# Mutating a nanobody against a bacterial putative acetyltransferase

The starting design is a nanobody that rests its CDR2 and CDR3 loops against a bacterial putative acetyltransferase.

Starting nanobody: QVQLQESGGGLVQAGGSLRLSCAASGGTPILVVRGWFRQAPGKEREFVAASTRDGDATYYADSVRGRFTISRDNAKNTVYLEMNSLKPEDTAVYYCAALTYYTLGLRDPDVWEFWGQGTQVTVSS

Target: MQTKISLVPLQDDDREQFIRDNQDAFNYGAMEEFGLRDNHFEEDGEIISRSTIEESIDHGIAYRIMLDNQPVGGLILKIDGSHGELEILFVSPHAHSKGIGYTAWCAVEELYPQVKVWQTVTPYFEKRNIHFYVNRCGFHIVEFYNAHRQ

This is the structural model for those sequences.
Amino acid sequence: MQTKISLVPLQDDDREQFIRDNQDAFNYGAMEEFGLRDNHFEEDGEIISRSTIEESIDHGIAYRIMLDNQPVGGLILKIDGSHGELEILFVSPHAHSKGIGYTAWCAVEELYPQVKVWQTVTPYFEKRNIHFYVNRCGFHIVEFYNAHRQ
Amino acid sequence: QVQLQESGGGLVQAGGSLRLSCAASGGTPILVVRGWFRQAPGKEREFVAASTRDGDATYYADSVRGRFTISRDNAKNTVYLEMNSLKPEDTAVYYCAALTYYTLGLRDPDVWEFWGQGTQVTVSS
Repeated sequence: MQTKISLVPLQDDDREQFIRDNQDAFNYGAMEEFGLRDNHFEEDGEIISRSTIEESIDHGIAYRIMLDNQPVGGLILKIDGSHGELEILFVSPHAHSKGIGYTAWCAVEELYPQVKVWQTVTPYFEKRNIHFYVNRCGFHIVEFYNAHRQ
Repeated sequence: QVQLQESGGGLVQAGGSLRLSCAASGGTPILVVRGWFRQAPGKEREFVAASTRDGDATYYADSVRGRFTISRDNAKNTVYLEMNSLKPEDTAVYYCAALTYYTLGLRDPDVWEFWGQGTQVTVSS
């Protein structure tokens, strides 16, 4: 058993796959919470738009989450002094039961020990995500919104 | 491809200071964690210090905390270990090491991808 979680800075040749994996993971999460999405995501069928992910990558710090050399998720941060923002965290659907999100988050906190306050803003709300971010990781909830733009 | 080269070792009196350097060359991947290990005769290689490129975090073994300082010069692709208040038990071959990823468990030598050849530090009483 070797469950080694690592954070690899996002590489240029992984950008396209990172975007697709991000969208797939968010789409899966929405299906789990609300069933089939036949309502407010009809414009391109995605919970989070490609342009939202691209802007986050270009203006943030993106990491691929690896488990034993396999990509299993990703995250994007913004760091400004002692304040940090978790913009995006996704875990591939097949990896959810392995505590990957929490372990990846622990690695982020160790990587940025100067950050005293972490916040998250997510285009999608889920009760388990609130518990995870607020109670396990100590985040402040800044805002909630649905994915209504591209 | 990645090559790590230590320098700055030598003989020093107890209480003295040394500065080790480790220059990286020959690689295309960005080295995001740099570290130092040491191995005394007859002992296992042990963690000394590490520094991350992102977050500028530093980590130290308890036996060296407060005496050793790790630092980086990214322009020279070089990491340093400033060793002060040296003791005879600091005598060892010092190895620099590097990673292209961030992970927990940096104290385990098996986690590290690249290693230097080592430089001898000898502290006389």

Numbering is sequential along each chain, not an antibody scheme. CDR3 pairs with the target strand around Leu7 and leans on the helix carrying Ala107, Glu110 and Leu111. CDR2 covers that helix's end and the following loop. All structures and binding outcomes here are computed, not measured.

## Step 1: glycine 55 to arginine, tyrosine 101 to histidine

Q: Binder Gly55 grazes target residues Leu111 through Gln114, and binder Tyr101 rests on target Ser6 and Val8. True or false: these mutations change predicted binding very little.

A: False; predicted binding deteriorates sharply. No reliable pose emerges, and neither mutation can be blamed alone. The starting nanobody remains the working design.

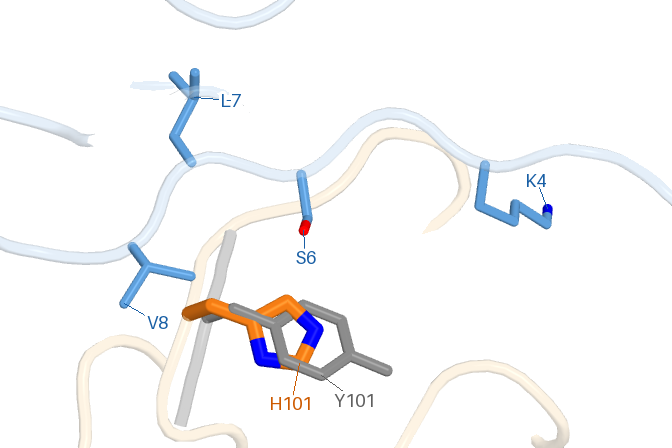
Tyrosine 101 to histidine near target Lys4, Ser6 and Val8, with the old side chain gray, the new orange and target residues blue. Dashes in these pictures mark polar contacts in a single prediction; some don't hold up in repeat predictions, and the text doesn't count them.

## Step 2: aspartate 54 to asparagine

Q: Binder Asp54 hydrogen-bonds to target Tyr63 and touches Tyr112. Claim: this variant and the working design bind about equally in the model. True or false?

A: False; the variant is predicted to bind worse and is dropped. Its placement is uncertain, but the similar shapes of these side chains suggest that aspartate's charge matters.

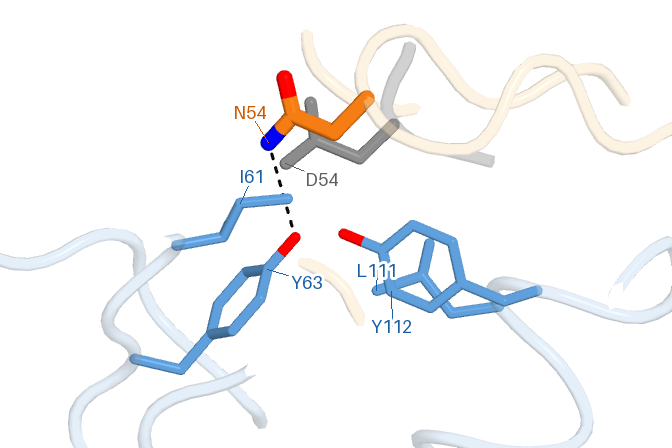
Aspartate 54 to asparagine, beside target Tyr63 and Tyr112.

## Step 3: tyrosine 102 to phenylalanine

Q: Binder Tyr102 pairs backbones with target Leu7 and contacts Tyr63 and Leu111. Which is predicted to bind more tightly, variant or working design?

A: The variant, which becomes the working design. Phe102 keeps the backbone hydrogen bond and settles against target Ala107, Glu110 and Leu111, although binder Asp54 loses contact with target Tyr112. This largely nonpolar patch probably prefers a ring without a hydroxyl.

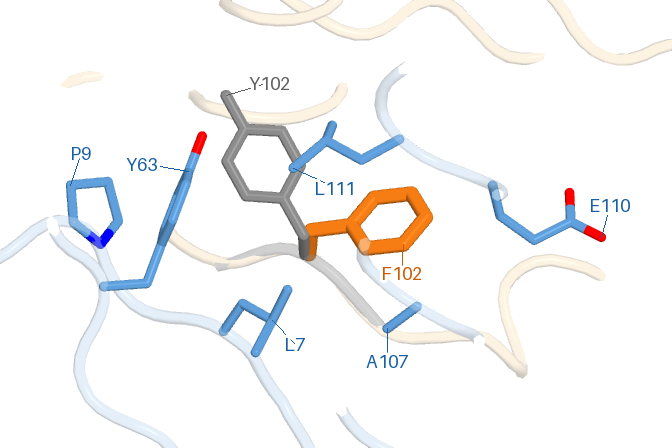
Tyrosine 102 to phenylalanine, among target Leu7, Tyr63, Ala107, Glu110 and Leu111.

## Step 4: alanine 57 to tryptophan

Q: Binder Ala57 sits against target Pro113. If the budget covers only predicted improvements, does this mutation qualify?

A: It doesn't; predicted binding falls steeply, so alanine stays. The variant has no dependable pose, perhaps because tryptophan cannot fit where a methyl group does.

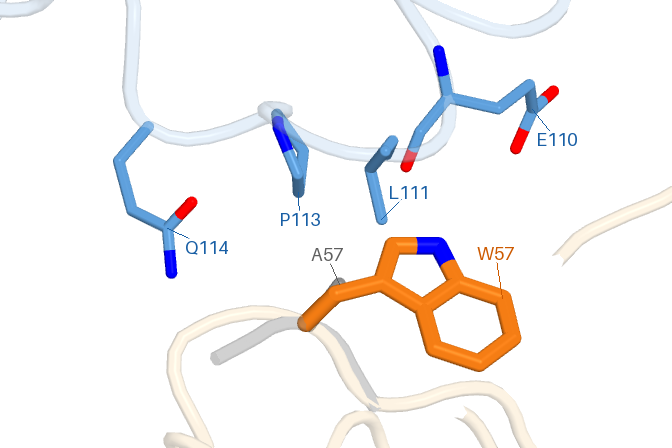
Alanine 57 to tryptophan, overlaid on the earlier pose near target Pro113.

## Step 5: threonine 100 to serine

Q: Binder Thr100 only brushes target Pro9. Could serine give a tighter hold?

A: No, the modelled hold stays similar, and threonine is kept. Ser100 brushes the same proline, so the lost methyl seems to contribute little.

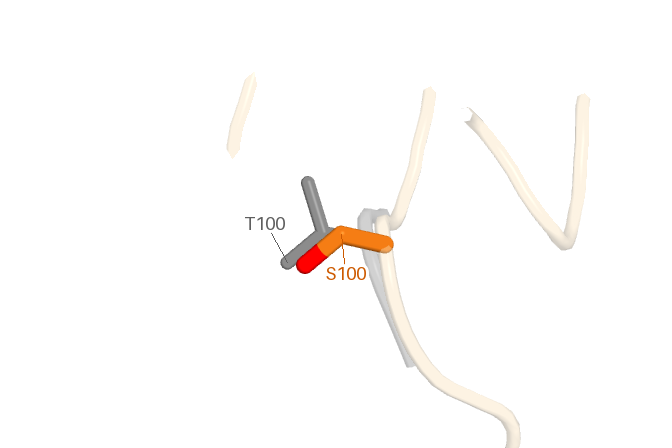
Threonine 100 to serine, with no target residue close enough to draw.

## Step 6: threonine 52 to serine

Q: Binder Thr52 presses against target Leu111. True or false: this mutation hardly changes predicted binding.

A: False; predicted binding deteriorates greatly, and threonine stays. The variant cannot be placed reliably. Here the methyl probably supplies nonpolar contact or supports the loop's shape.

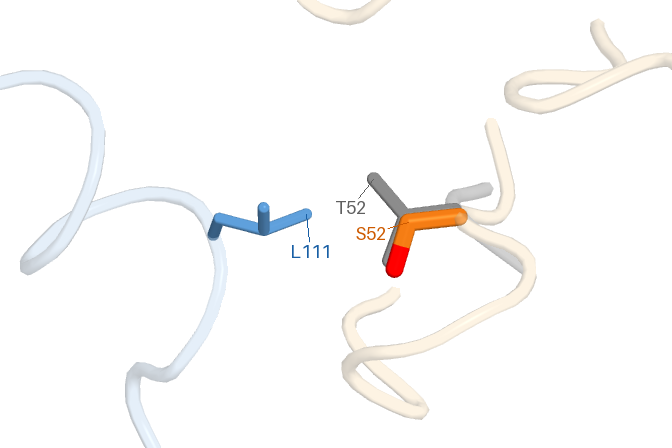
Threonine 52 to serine, beside target Leu111.

## Step 7: glycine 55 to aspartate, aspartate 108 to phenylalanine

Q: Binder Gly55 skims target Leu111, Tyr112 and Gln114, while binder Asp108 just reaches target Lys4. Claim: variant and working design bind about equally in the model. True or false?

A: False; the variant is predicted to bind far worse and is discarded. With no trustworthy pose and both mutations made together, the cause is unresolved.

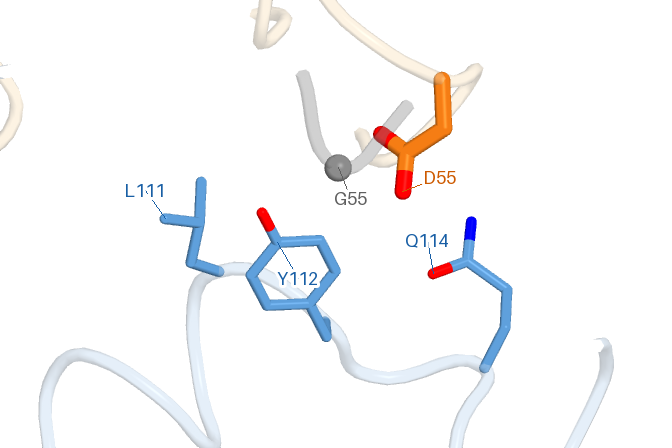
Glycine 55 to aspartate, overlaid on the earlier pose near target Leu111, Tyr112 and Gln114.

## Step 8: glycine 55 to serine, glycine 105 to leucine

Q: Binder Gly55 lightly touches target Leu111, Tyr112 and Gln114, and binder Gly105 grazes target Lys4. Which binds more tightly in the model, variant or working design?

A: The variant, by a wide predicted margin, so both mutations carry forward. Ser55 hydrogen-bonds to target Leu111's backbone and rests on Tyr112. Leu105 lies against target Lys4, while binder Thr103 loses its packing with target Ser6. Both new side chains may fill gaps and steady flexible loops, but their contributions cannot be separated.

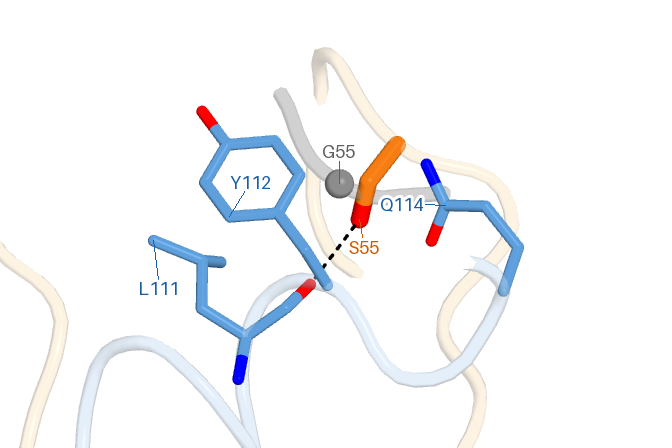
Glycine 55 to serine, beside target Leu111, Tyr112 and Gln114.

## Step 9: tyrosine 59 to phenylalanine, threonine 100 to isoleucine

Q: Binder Tyr59 leans on target Glu110 and hydrogen-bonds to its backbone; binder Thr100 brushes target Pro9. Does this pair qualify for a budget reserved for improvements?

A: It doesn't; predicted binding is flat, and neither is kept. Phe59 retains the packing without the hydrogen bond, and Ile100 skims target Val8 and Pro9. New contacts, binder Ala57 with target Leu111 and binder Tyr101 with target Lys4, may offset the loss.

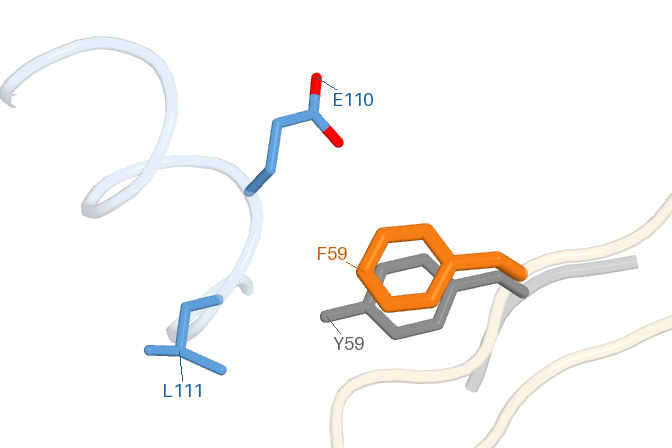
Tyrosine 59 to phenylalanine, beside target Glu110 and Leu111.

## Step 10: phenylalanine 102 to glutamine

Q: Binder Phe102 pairs backbones with target Leu7 and contacts Ala107, Glu110 and Leu111. Could glutamine tighten the hold?

A: No, the predicted hold is far looser, so phenylalanine stays. No convincing pose emerges; a flexible polar chain is probably a poor substitute for the ring.

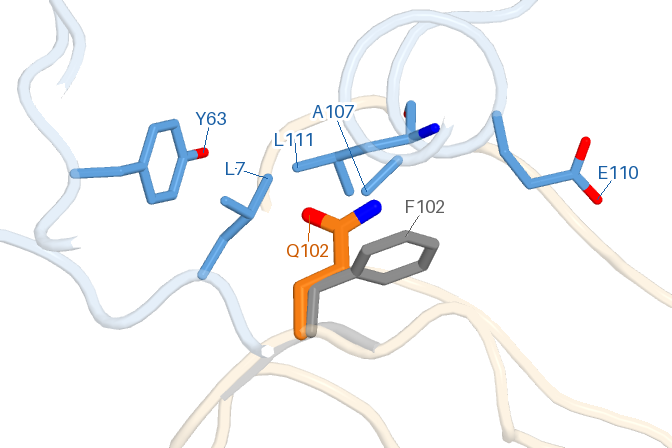
Phenylalanine 102 to glutamine, overlaid on the earlier pose near target Leu7, Ala107 and Leu111.

## Step 11: tyrosine 101 to glutamate

Q: Binder Tyr101 lies across target Ser6 and Val8. True or false: this mutation changes predicted binding very little.

A: True, and tyrosine is retained. Glu101 forms a salt bridge with target Lys4 and touches and hydrogen-bonds to Ser6; binder Val111 also meets that lysine. These gains may merely balance the lost contact with target Val8.

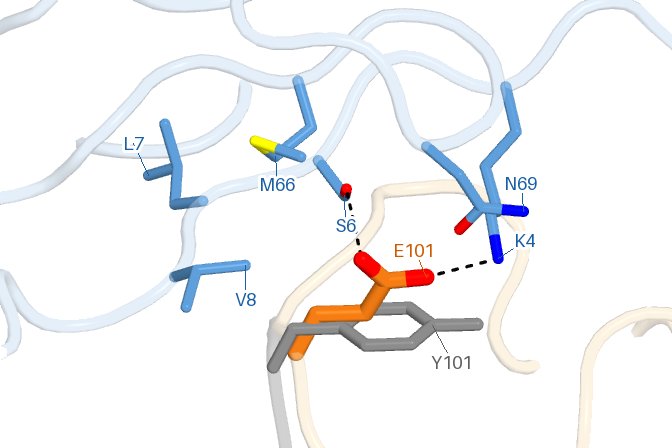
Tyrosine 101 to glutamate, near target Lys4, Ser6 and Val8.

## Step 12: phenylalanine 102 to tyrosine

Q: Binder Phe102 bonds to target Leu7's backbone and rests on Ala107, Glu110 and Leu111. Claim: restoring tyrosine leaves predicted binding about equal. True or false?

A: False; the variant is predicted to bind worse and is dropped. Tyr102 keeps the backbone bond and touches target Leu7, Ala107 and Leu111, but it and binder Tyr59 lose their packing against target Glu110. The hydroxyl plausibly shifts the ring.

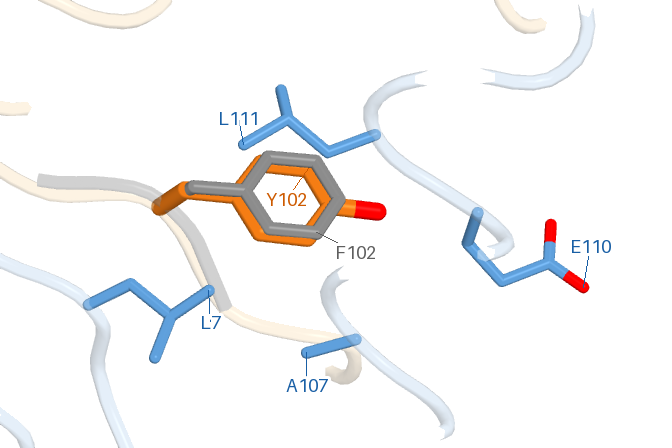
Phenylalanine 102 to tyrosine, among target Leu7, Ala107, Glu110 and Leu111.

## Step 13: tyrosine 101 to lysine, phenylalanine 102 to tyrosine

Q: Binder Tyr101 covers target Ser6 and Val8; binder Phe102 engages target Leu7, Ala107, Glu110 and Leu111. Which is predicted to bind more tightly, variant or working design?

A: The working design, by far, so it stays. Lys101 touches target Ser6 and hydrogen-bonds to Asn69. Tyr102 keeps its backbone bond but packs only against target Leu111. The loss exceeds that from tyrosine alone, suggesting lysine adds a penalty, perhaps through repulsion from target Lys4.

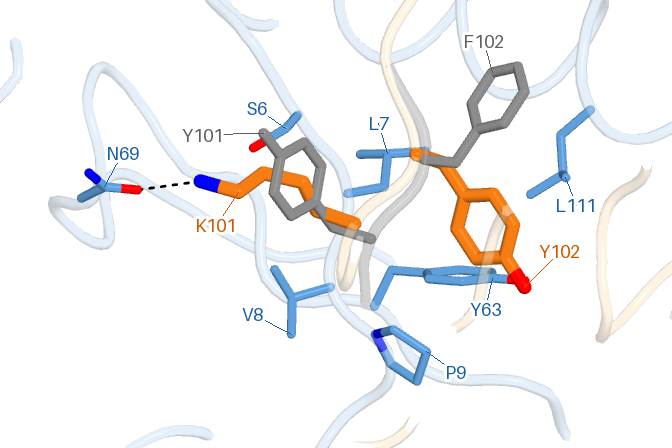
Tyrosine 101 to lysine and phenylalanine 102 to tyrosine, near target Ser6, Leu7, Asn69 and Leu111.

## Step 14: tyrosine 59 to histidine

Q: Binder Tyr59 meets target Glu110 through packing and a hydrogen bond to its backbone. If only improvements are funded, does histidine qualify?

A: It doesn't; predicted binding drops sharply, and tyrosine stays. His59 scarcely reaches the glutamate. Since phenylalanine is tolerated in step 9's pair, lost ring packing may matter more than the lost hydrogen bond.

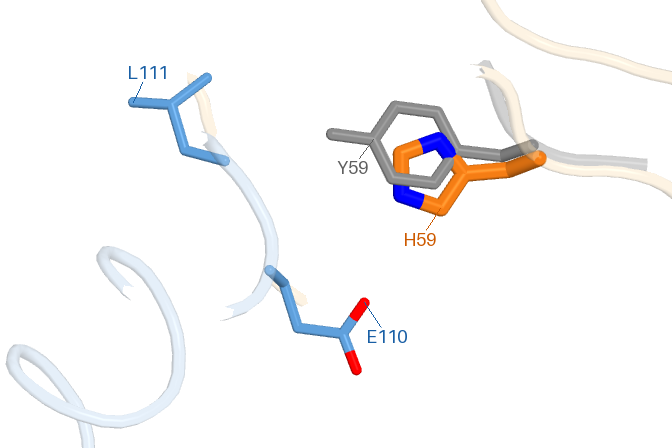
Tyrosine 59 to histidine, beside target Glu110 and Leu111.

## Step 15: leucine 106 to tyrosine

Q: Binder Leu106 makes no lasting contact with the target. Could tyrosine give a tighter hold?

A: Yes, the predicted hold is tighter, and the mutation is kept. Tyr106 rests on target Glu110 and hydrogen-bonds to it, while binder Tyr101 gains packing and a hydrogen bond with target Lys4. Tyrosine's length and hydroxyl probably reach a partner that leucine cannot.

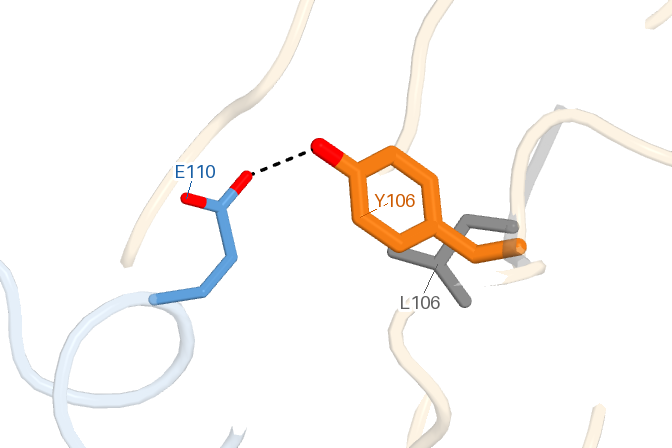
Leucine 106 to tyrosine, beside target Glu110.

## The resulting design

The best design carries Ser55, Phe102, Leu105 and Tyr106. It is predicted to bind far better than the start, with a confidently modelled interface.

Final nanobody: QVQLQESGGGLVQAGGSLRLSCAASGGTPILVVRGWFRQAPGKEREFVAASTRDSDATYYADSVRGRFTISRDNAKNTVYLEMNSLKPEDTAVYYCAALTYFTLLYRDPDVWEFWGQGTQVTVSS

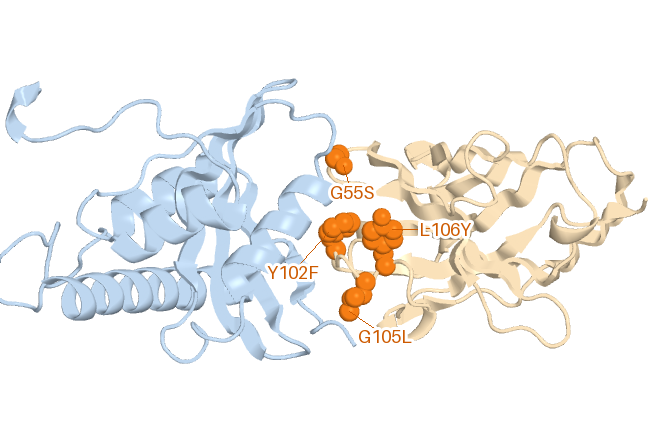
The final complex, with the target pale blue, the binder pale orange and the mutated side chains as orange spheres.

## What this target wants

The predictions favor a CDR3 that hydrogen-bonds to the target backbone at Ile5 and Leu7 while binder Phe102 and Leu104 lay nonpolar side chains against the helix. Target Glu110 suits aromatic neighbors at binder positions 59 and 106. In CDR2, the predictions favor compact residues: Thr52 with its methyl, negatively charged Asp54 and small Ala57. Binder Ser55 and Leu105 are favored as a pair.

Binder position 100 tolerates change, and 101 accepts glutamate. The predictions disfavor trimming 52, neutralizing 54, bulk at 57, histidine at 59 and added polarity at 102. Charged residues at 55 and histidine or lysine at 101 also warrant caution, although they appear only alongside other mutations.